Designing an antibody Fv against a Streptomyces acyl carrier protein

The target sequence is: MASDREELLTQLTEFVQERLLSEPDPQGLAPDTPLLEWGILTSMNTAQLLTYIRDELGTNIPPTELTGTNFQNLDSITDLVLTLR

The starting Fv, with VH and VL each numbered sequentially, is: VH: DVQLQESGPSLVKPSQTLSLTCSVTGDSVTSDPWSWIRKFPGNRLEYMGYVRPGGNTVYNPSLKSRISITRDTSKNQYYLDLNSVTTEDTATYYCANLVKGYWGQGTLVTVSA VL: DIVLTQSPATLSVTPGNSVSLSCRASQSIIDNLHWYQQKSHESPRLLIKYASELESGIPSRFSGSGSGTDFTLSINSVETEDFGMYFCQQLGNVLRTFGGGTKLEIK

Structure prediction before any mutation:
């Protein structure tokens, strides 16, 4: 039923909303919410996200892919992970 | 077309509260984070803080005990309150949407006895 | 917090020559750095996003490079309209911060 992309996007969205945010955003997160511009993703919690992606989703993101473009929103992160699988 | 306009007093006495309004037209104060930034006489910029679409605020730790950013969505305005000002708070104050690159024209506030 | 150190504080240049402005972050911010220009009596103007992405409407003589902690704004063939202040701004932390600025002035 759900595509691999849809499932991955859901997993990443839940991780960011439930485990990275110190204060929940009352509006929630859309796939295109600019995580960096909204101050949701930072240098420190990006490390937590990378650990989640490696340990729980099975993907190692090489340092050369750690860019603002790739990590600007959940859609971009999802697409990056799919590309690296 | 998006316009931001700062308004408020140009002169504030030490120990008082500096209060500024940013009036936004052409966009919503709930669309993006909306910021207050100030430029000191020596051309140094300081990011004071912002309010997220959901209402949460982020403040510069150097101002944390003195700063408040609030908004009124019905008027499409957001506000800066800076308590207990000193002459070192003399600056040009800007409201801004740094996601879309919109800035107000800036308003000079002088803190003087 | 993340401190941005810009150098030099003042850079004098004859129009037509090229210059490079430095911004150094106190910790890695990957490429989460923007460059702004502020001319006298104007609001800041975004030039470069994410270290190297030229903002729409900005002349191609401006370019940005770097990642991690060391970043450079380059202006090829400086024009008289380019004189003013240049600031870097980081988005690597919940609180954004600005560098101290570089004043670009006519030699």
């Amino acid at each position: 039923m759900a595509s691999d992309r849809e499932e991955l996007l859901t997993q990443l969205t839940e991780f960011v909303q439930e485990r990275l945010l110190s204060e929940p955003d009352p509006q929630g997160l859309a796939p295109d919410t600019p995580l960096l511009e909204w101050g949701i993703l930072t240098s420190m919690n990006t490390a937590q996200l990378l650990t989640y992606i490696r340990d729980e989703l099975g993907t190692n993101i090489p340092p050369t892919e750690l860019t603002g473009t790739n990590f600007q929103n959940l859609d971009s992160i999802t697409d990056l992970v799919l590309t690296l699988r | 077309d998006v316009q931001l306009q700062e308004s408020g007093p140009s002169l504030v006495k030490p120990s008082q509260t500096l209060s500024l309004t940013c009036s936004v037209t052409g966009d919503s104060v709930t669309s993006d984070p909306w910021s207050w930034i100030r430029k000191f006489p020596g051309n140094r910029l300081e990011y004071m803080g912002y309010v997220r679409p959901g209402g949460n605020t982020v403040y510069n730790p150097s101002l944390k005990s003195r700063i408040s950013i609030t908004r009124d969505t019905s008027k499409n305005q957001y506000y800066l309150d800076l308590n207990s000002v000193t002459t070192e708070d003399t600056a040009t104050y800007y409201c801004a949407n740094l996601v879309k690159g919109y800035w107000g024209q800036g308003t000079l506030v002088t803190v003087s006895a | 917090d993340i401190v941005l150190t810009q150098s030099p504080a003042t850079l004098s240049v004859t129009p037509g020559n090229s210059v490079s402005l430095s911004c150094r972050a106190s910790q890695s911010i990957i490429d989460n750095l923007h460059w702004y220009q502020q001319k006298s009596h104007e609001s800041p103007r975004l030039l470069i996003k994410y270290a190297s992405e030229l903002e729409s409407g900005i002349p191609s003589r401006f370019s940005g490079s770097g990642s991690g902690t060391d970043f450079t704004l380059s202006i090829n063939s400086v024009e008289t309209e380019d004189f003013g202040m240049y600031f870097c701004q980081q988005l690597g932390n919940v609180l954004r911060t600005f560098g101290g600025g570089t004043k670009l002035e006519i030699k």

No experiments were used here, so all structures and effects on binding are computational predictions.

The first round makes VL I30G, removing a CDR-L1 side chain whose contacts are unknown because the starting design has no reliable placement on the target. Is the prediction a gain, a loss or a wash? A loss. The variant cannot be placed either, so no contact explains it, and the starting design remains the current lead.

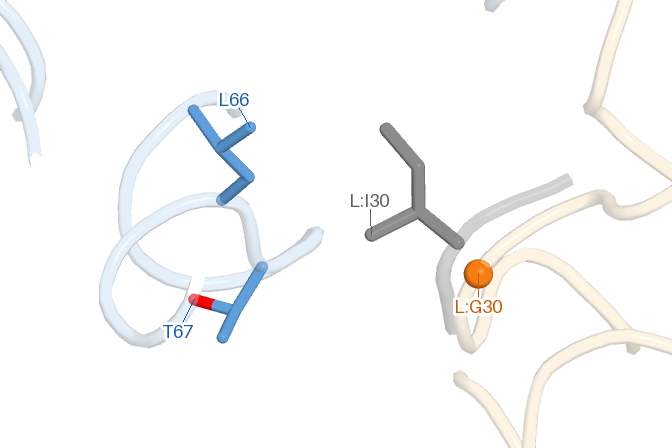
VL I30G is shown near target L66 and T67, with the old side chain in gray, the new one in orange and target residues in blue. Here and below, any dashes link polar atoms that lie close in one sampled model; the text follows the consensus of the predictions, so the two can differ.

Next come VH G54R in CDR-H2 and VL E53S in CDR-L2, again at positions without known contacts. Is this a worse binder than the current lead? Yes, it is predicted to bind worse. Its placement stays uncertain, neither change can be singled out, and both are dropped.

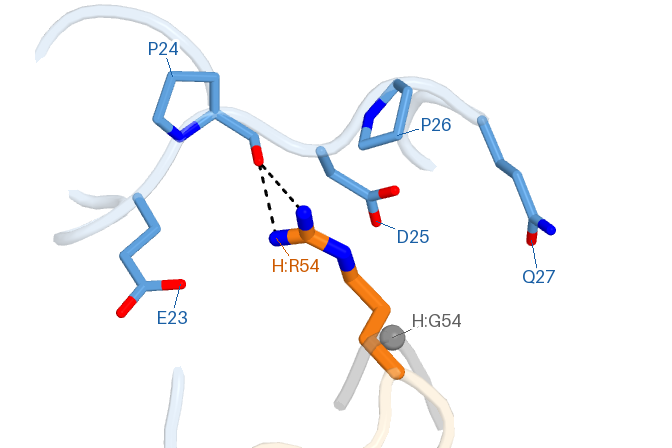
VH G54R is shown with target residues E23 through Q27.

VL G92D and VL N93S alter neighbouring CDR-L3 residues, whose partners are also unknown. What do they do to binding? Predicted binding becomes stronger, and the complex takes a definite shape. VL D92 rests against target S43 and hydrogen-bonds to it, including backbone to backbone, while VL S93 grazes target T42. Aspartate suits a serine partner and may anchor the loop, though the two changes share the credit. Both are kept.

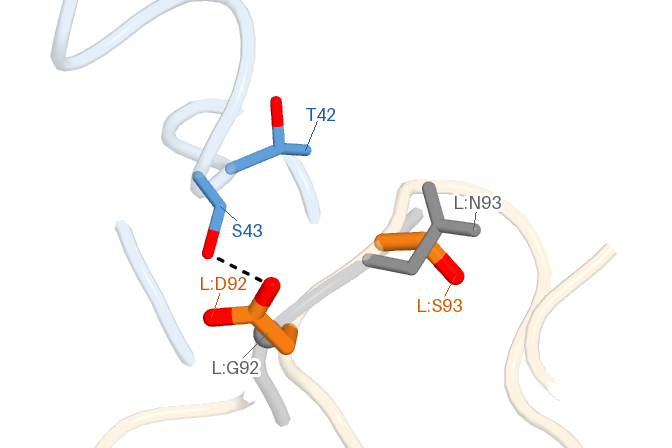
VL G92D and N93S are shown with target T42 and S43.

VL V94A trims a CDR-L3 residue that only brushes target G39 and T42. Does this favour binding or disfavour it? The prediction favours it. Alanine keeps the same faint contacts, so they offer no clear explanation, and the change joins the current lead.

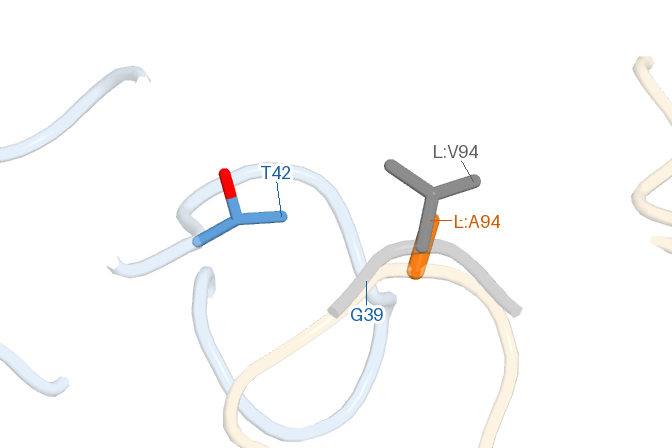
VL V94A is shown with target G39 and T42.

VH R52F replaces a CDR-H2 arginine that hydrogen-bonds to the backbone of target W38 and G39, while VL E55L replaces a CDR-L2 residue with no lasting contact. Is the variant likely to gain or lose affinity? It is predicted to lose a great deal, and it no longer docks reliably. Phenylalanine cannot make the arginine's hydrogen bonds, a possible cause that this pair alone cannot establish. Both are discarded.

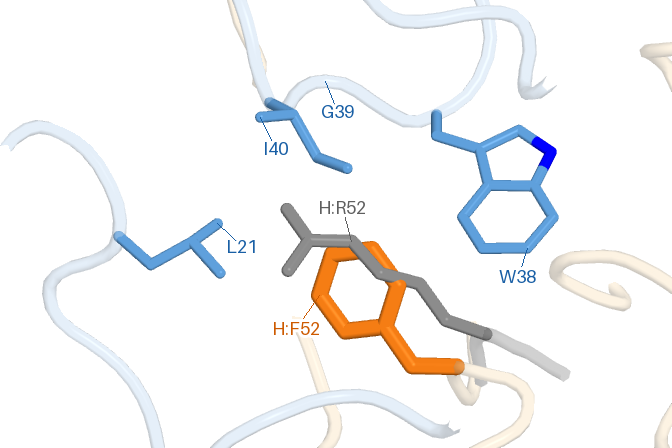
VH R52F is shown with target L21, W38, G39 and I40.

The next round combines VH P33L, VH Y50T and VL L91F. VH P33 lies against target W38, VH Y50 skims target W38 and G39, and VL L91 presses on target L36 and E37. Should we expect a gain, a loss or a wash? The computed result is a large loss, with no dependable arrangement of the complex. Reshaping three residues around one short target segment may spoil the fit, and none is kept.

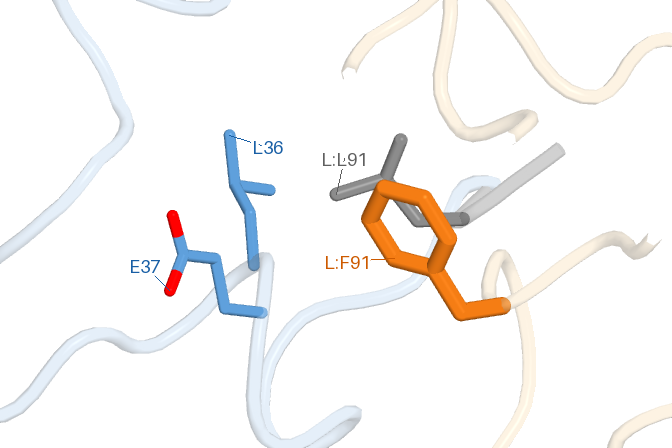
VL L91F is shown with target L36 and E37.

Now take VL N32D, E53H and R96P. VL N32 lightly touches target L36 and G68, VL E53 hydrogen-bonds to target T69, and VL R96 hydrogen-bonds to the backbone of target L36 and E37. Does this bind worse than the current lead? Yes, far worse in the prediction, and its placement becomes uncertain. Proline cannot donate those hydrogen bonds, and the set makes the surface near acidic target E37 more negative. Either could contribute, and all three are dropped.

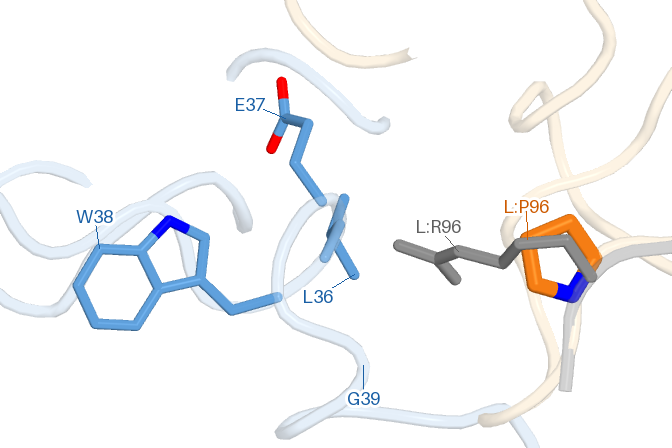
VL R96P is shown with target L36, E37, W38 and G39.

VH N56H changes a CDR-H2 asparagine that hydrogen-bonds to the backbone of target E23. What is the consequence for binding? It is predicted to weaken. Histidine hydrogen-bonds to target E23 and leans on it, but VL D92 loses its packing against target S43. The larger ring may shift the Fv at a cost elsewhere, so asparagine stays.

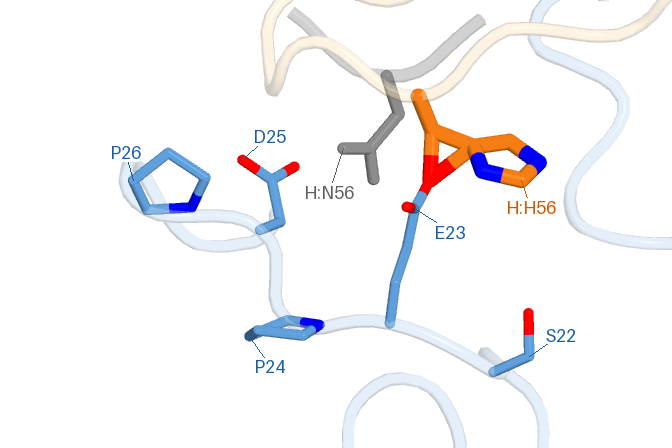
VH N56H is shown with target residues S22 through P26.

VH R52F now appears alone, replacing the arginine that bonds to the backbone of target W38 and G39. Does it favour binding or disfavour it? The prediction strongly disfavours it, and no clear binding position remains. This change suffices for a large loss without VL E55L, suggesting that the current lead relies on those hydrogen bonds. The lead keeps its arginine.

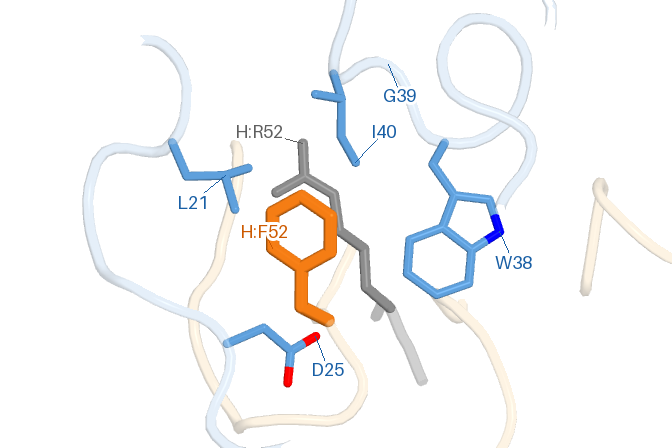
VH R52F is shown with target L21, D25, W38, G39 and I40.

VH G54S adds a side chain where glycine grazes target D25, P26 and Q27. With it, VL Y50T replaces a CDR-L2 tyrosine that hydrogen-bonds to target E37 and covers target G68. Is affinity likely to rise or fall? It is predicted to fall, and the docking becomes unreliable. Threonine probably cannot span what the ring did, though the serine may also matter. Neither is retained.

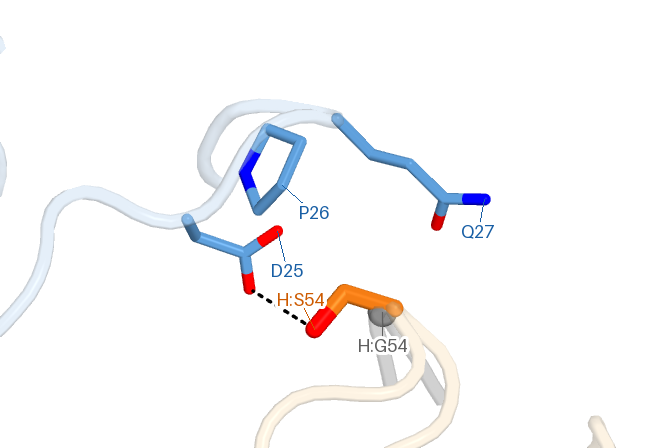
VH G54S is shown with target D25, P26 and Q27.

Consider VH P33V, VL N32L and VL Y50W. VH P33 sits against target W38, VL N32 brushes target L36 and G68, and VL Y50 contacts target E37 and G68. Is this a gain, a loss or a wash? A predicted gain. VH V33 still meets target W38, VL L32 settles against target L36, and VL W50 spreads over target L36, E37 and G68. VH D32 also gains a hydrogen bond to target W38, and VH N56 packs against target E23. Better nonpolar cover of target L36 is a plausible reason, although no change is isolated. All three enter the current lead.

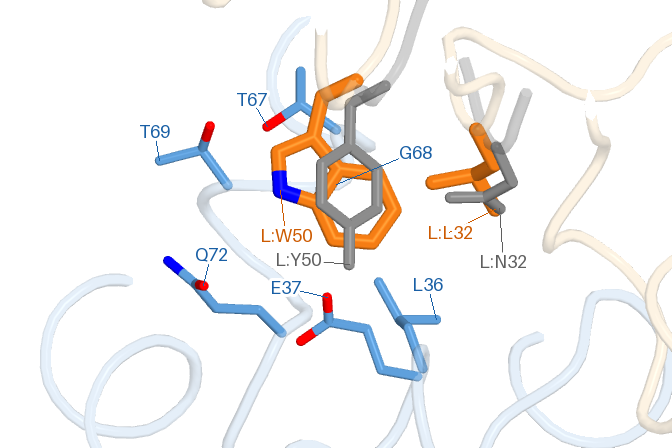
VL Y50W and N32L are shown with target L36, E37, T67, G68, T69 and Q72.

VH V99L lengthens a CDR-H3 residue resting on target E37. Does that make a worse binder than the current lead? Yes, according to the prediction. Leucine reaches target P34 as well as E37, and VH D32 gains packing against target W38. These added contacts do not explain the decline, and valine stays.

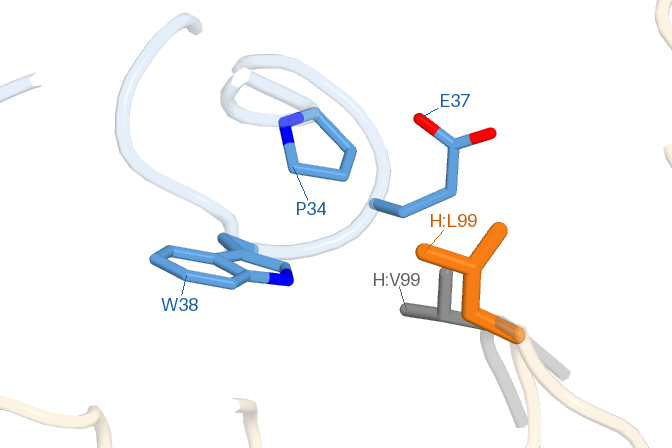
VH V99L is shown with target P34, E37 and W38.

VL W50T puts a small polar residue in place of the ring covering target L36, E37 and G68. What happens to binding? Predicted binding becomes weaker. Threonine holds no lasting contact. Also gone are the salt bridge from VL K49 to target E37, the hydrogen bond from VL E53 to target T69, and the packing of VH N56 on target E23. The ring seems to support contacts beyond its own, and it is retained.

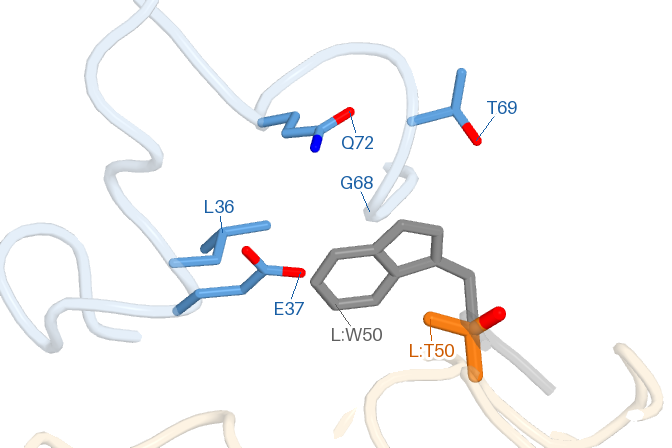
VL W50T is shown with target L36, E37, G68, T69 and Q72.

VL L91F is tried by itself, at a CDR-L3 leucine lying against target E37. Does it help binding or hinder it? It is predicted to hinder it. Phenylalanine meets the same residue and gains no new partner. The contacts leave the reason open, though the ring may fit less comfortably. Leucine stays.

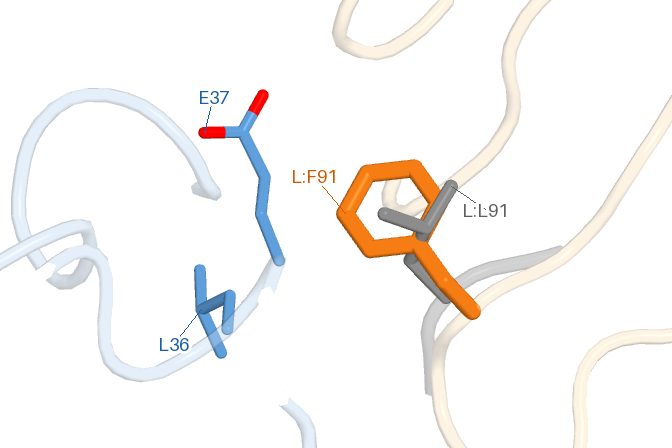
VL L91F is shown with target L36 and E37.

The next round joins VH G54D, VL D92P and VL R96S. VH G54 skims target D25 and P26, VL D92 hydrogen-bonds to target S43, and VL R96 rests on target E37 while bonding to the backbone of target L36 and E37. Is the variant likely to gain or lose affinity? It is expected to lose. VL P92 packs against target S43 and keeps the backbone bond but not the other hydrogen bond, VL S96 falls out of contact, and VH D54 presses on target D25. Lost bonds and two adjacent acids could each be responsible. The set is dropped.

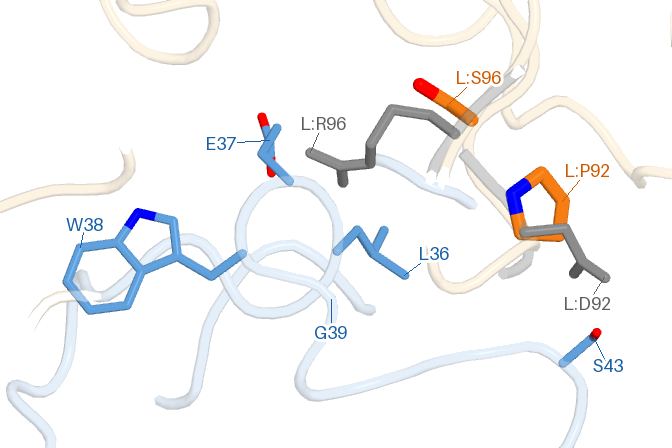
VL D92P and R96S are shown with target L36, E37, W38, G39 and S43.

Now VH S31R, R52F and G101D come together. VH S31 grazes target W38, VH R52 bonds to the backbone of target W38 and G39, and VH G101 has no lasting contact. Is it a gain, a loss or a wash? A large predicted gain. VH F52 nestles against target W38 and I40, nonpolar partners suited to its ring, while VH R31 and D101 make no persistent contact. Since VH R52F alone hurt an earlier lead, its value appears to depend on context, perhaps these companions or the intervening VH V33, VL L32 and VL W50. All three changes carry forward.

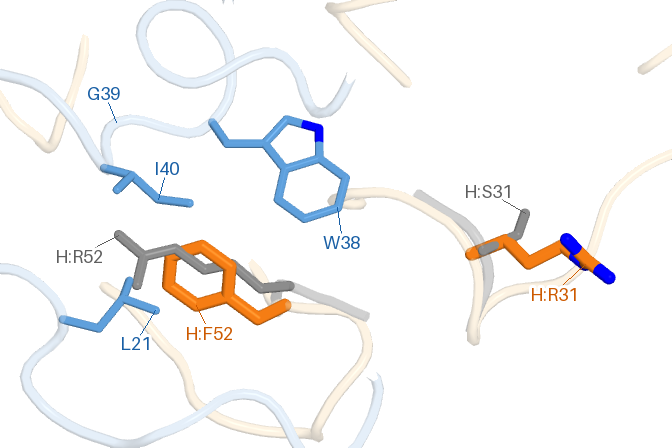
VH R52F and S31R are shown with target L21, W38, G39 and I40.

VH Y50M replaces a tyrosine that now lies against target W38 and hydrogen-bonds to its backbone. Alongside it, VL L32M alters a contact with target L36, and VL E53T a slight touch on target T69. Is this a worse binder than the current lead? Yes, it is predicted to be far worse. VH M50 only grazes target W38, VL M32 keeps its contact, and VL T53 has none. VL H34 and R96 gain contacts around target L36 and E37, but VH N56 loses its bond to target E23 and VL D92 its packing on target S43. Losing the tyrosine's ring and hydroxyl is a plausible but unproven cause, and the set is discarded.

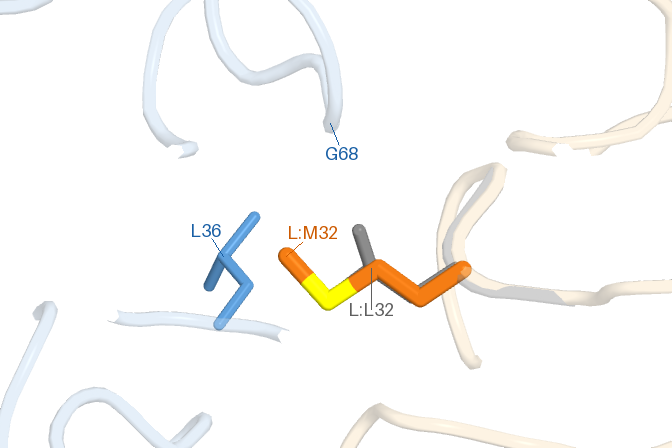
VL L32M is shown with target L36 and G68.

VH T30K, D32L and V33W rework CDR-H1, where VH T30 brushes target Q27, VH D32 hydrogen-bonds to target W38, and VH V33 packs against that tryptophan. What follows for binding? It is predicted to become much weaker, with no trustworthy placement. Leucine cannot make aspartate's side-chain hydrogen bond, and the new tryptophan may crowd target W38, but their effects cannot be separated. None is kept.

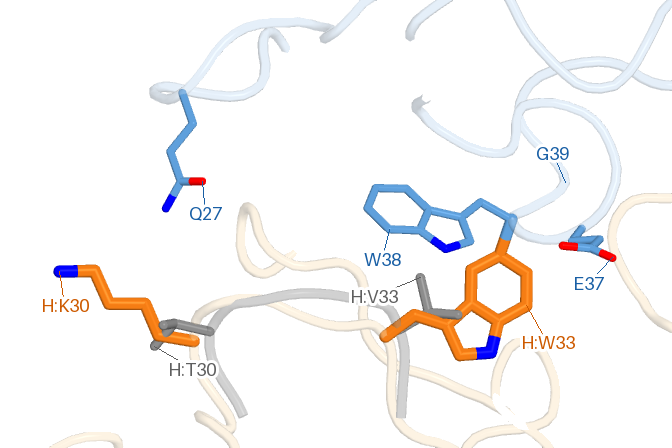
VH V33W and T30K are shown with target Q27, E37, W38 and G39.

The best design carries VH S31R, P33V, R52F and G101D with VL N32L, Y50W, G92D, N93S and V94A. It has a confidently modelled interface and is predicted to bind far better than the start.

Its sequence is: VH: DVQLQESGPSLVKPSQTLSLTCSVTGDSVTRDVWSWIRKFPGNRLEYMGYVFPGGNTVYNPSLKSRISITRDTSKNQYYLDLNSVTTEDTATYYCANLVKDYWGQGTLVTVSA VL: DIVLTQSPATLSVTPGNSVSLSCRASQSIIDLLHWYQQKSHESPRLLIKWASELESGIPSRFSGSGSGTDFTLSINSVETEDFGMYFCQQLDSALRTFGGGTKLEIK

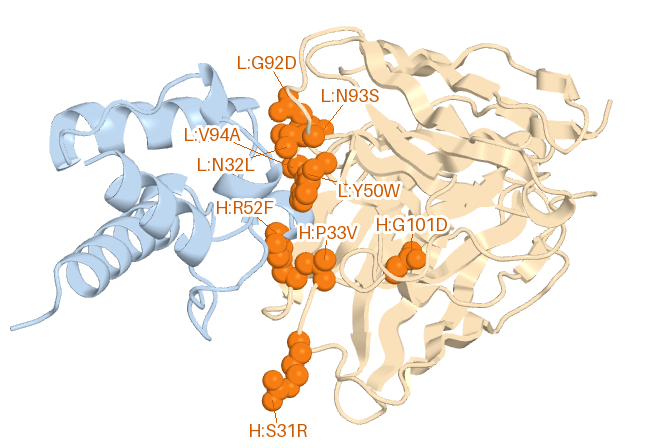
The whole final complex is shown with the target in pale blue, the binder in pale orange and side chains that differ from the start as orange spheres.

The predictions favour a binder that surrounds target L36, E37 and W38. Target W38 takes compact VH V33 and P53, aromatic VH Y50 and F52, and hydrogen bonds from VH D32 and Y50. Phenylalanine at VH 52 also reaches target I40, but is favoured only in the later combination. Target L36 takes nonpolar VL L32 and the broad ring of VL W50. Target E37 takes aliphatic packing from VH V99 and VL L91, a salt bridge from VL K49, and a backbone hydrogen bond from VL R96.

Around this core, the models favour hydrogen-bonding VL D92 at target S43 and VH N56 at target E23, with a small alanine at VL 94. VL I30 and D31 meet target L66 through G68. The predictions argue against shrinking VL 50 to threonine, or adding bulk at VH 56, VH 99 or VL 91. Replacing VH G54, VH Y50 or VL R96, or putting leucine or tryptophan at VH 33, also fares poorly, though each is seen only alongside other changes.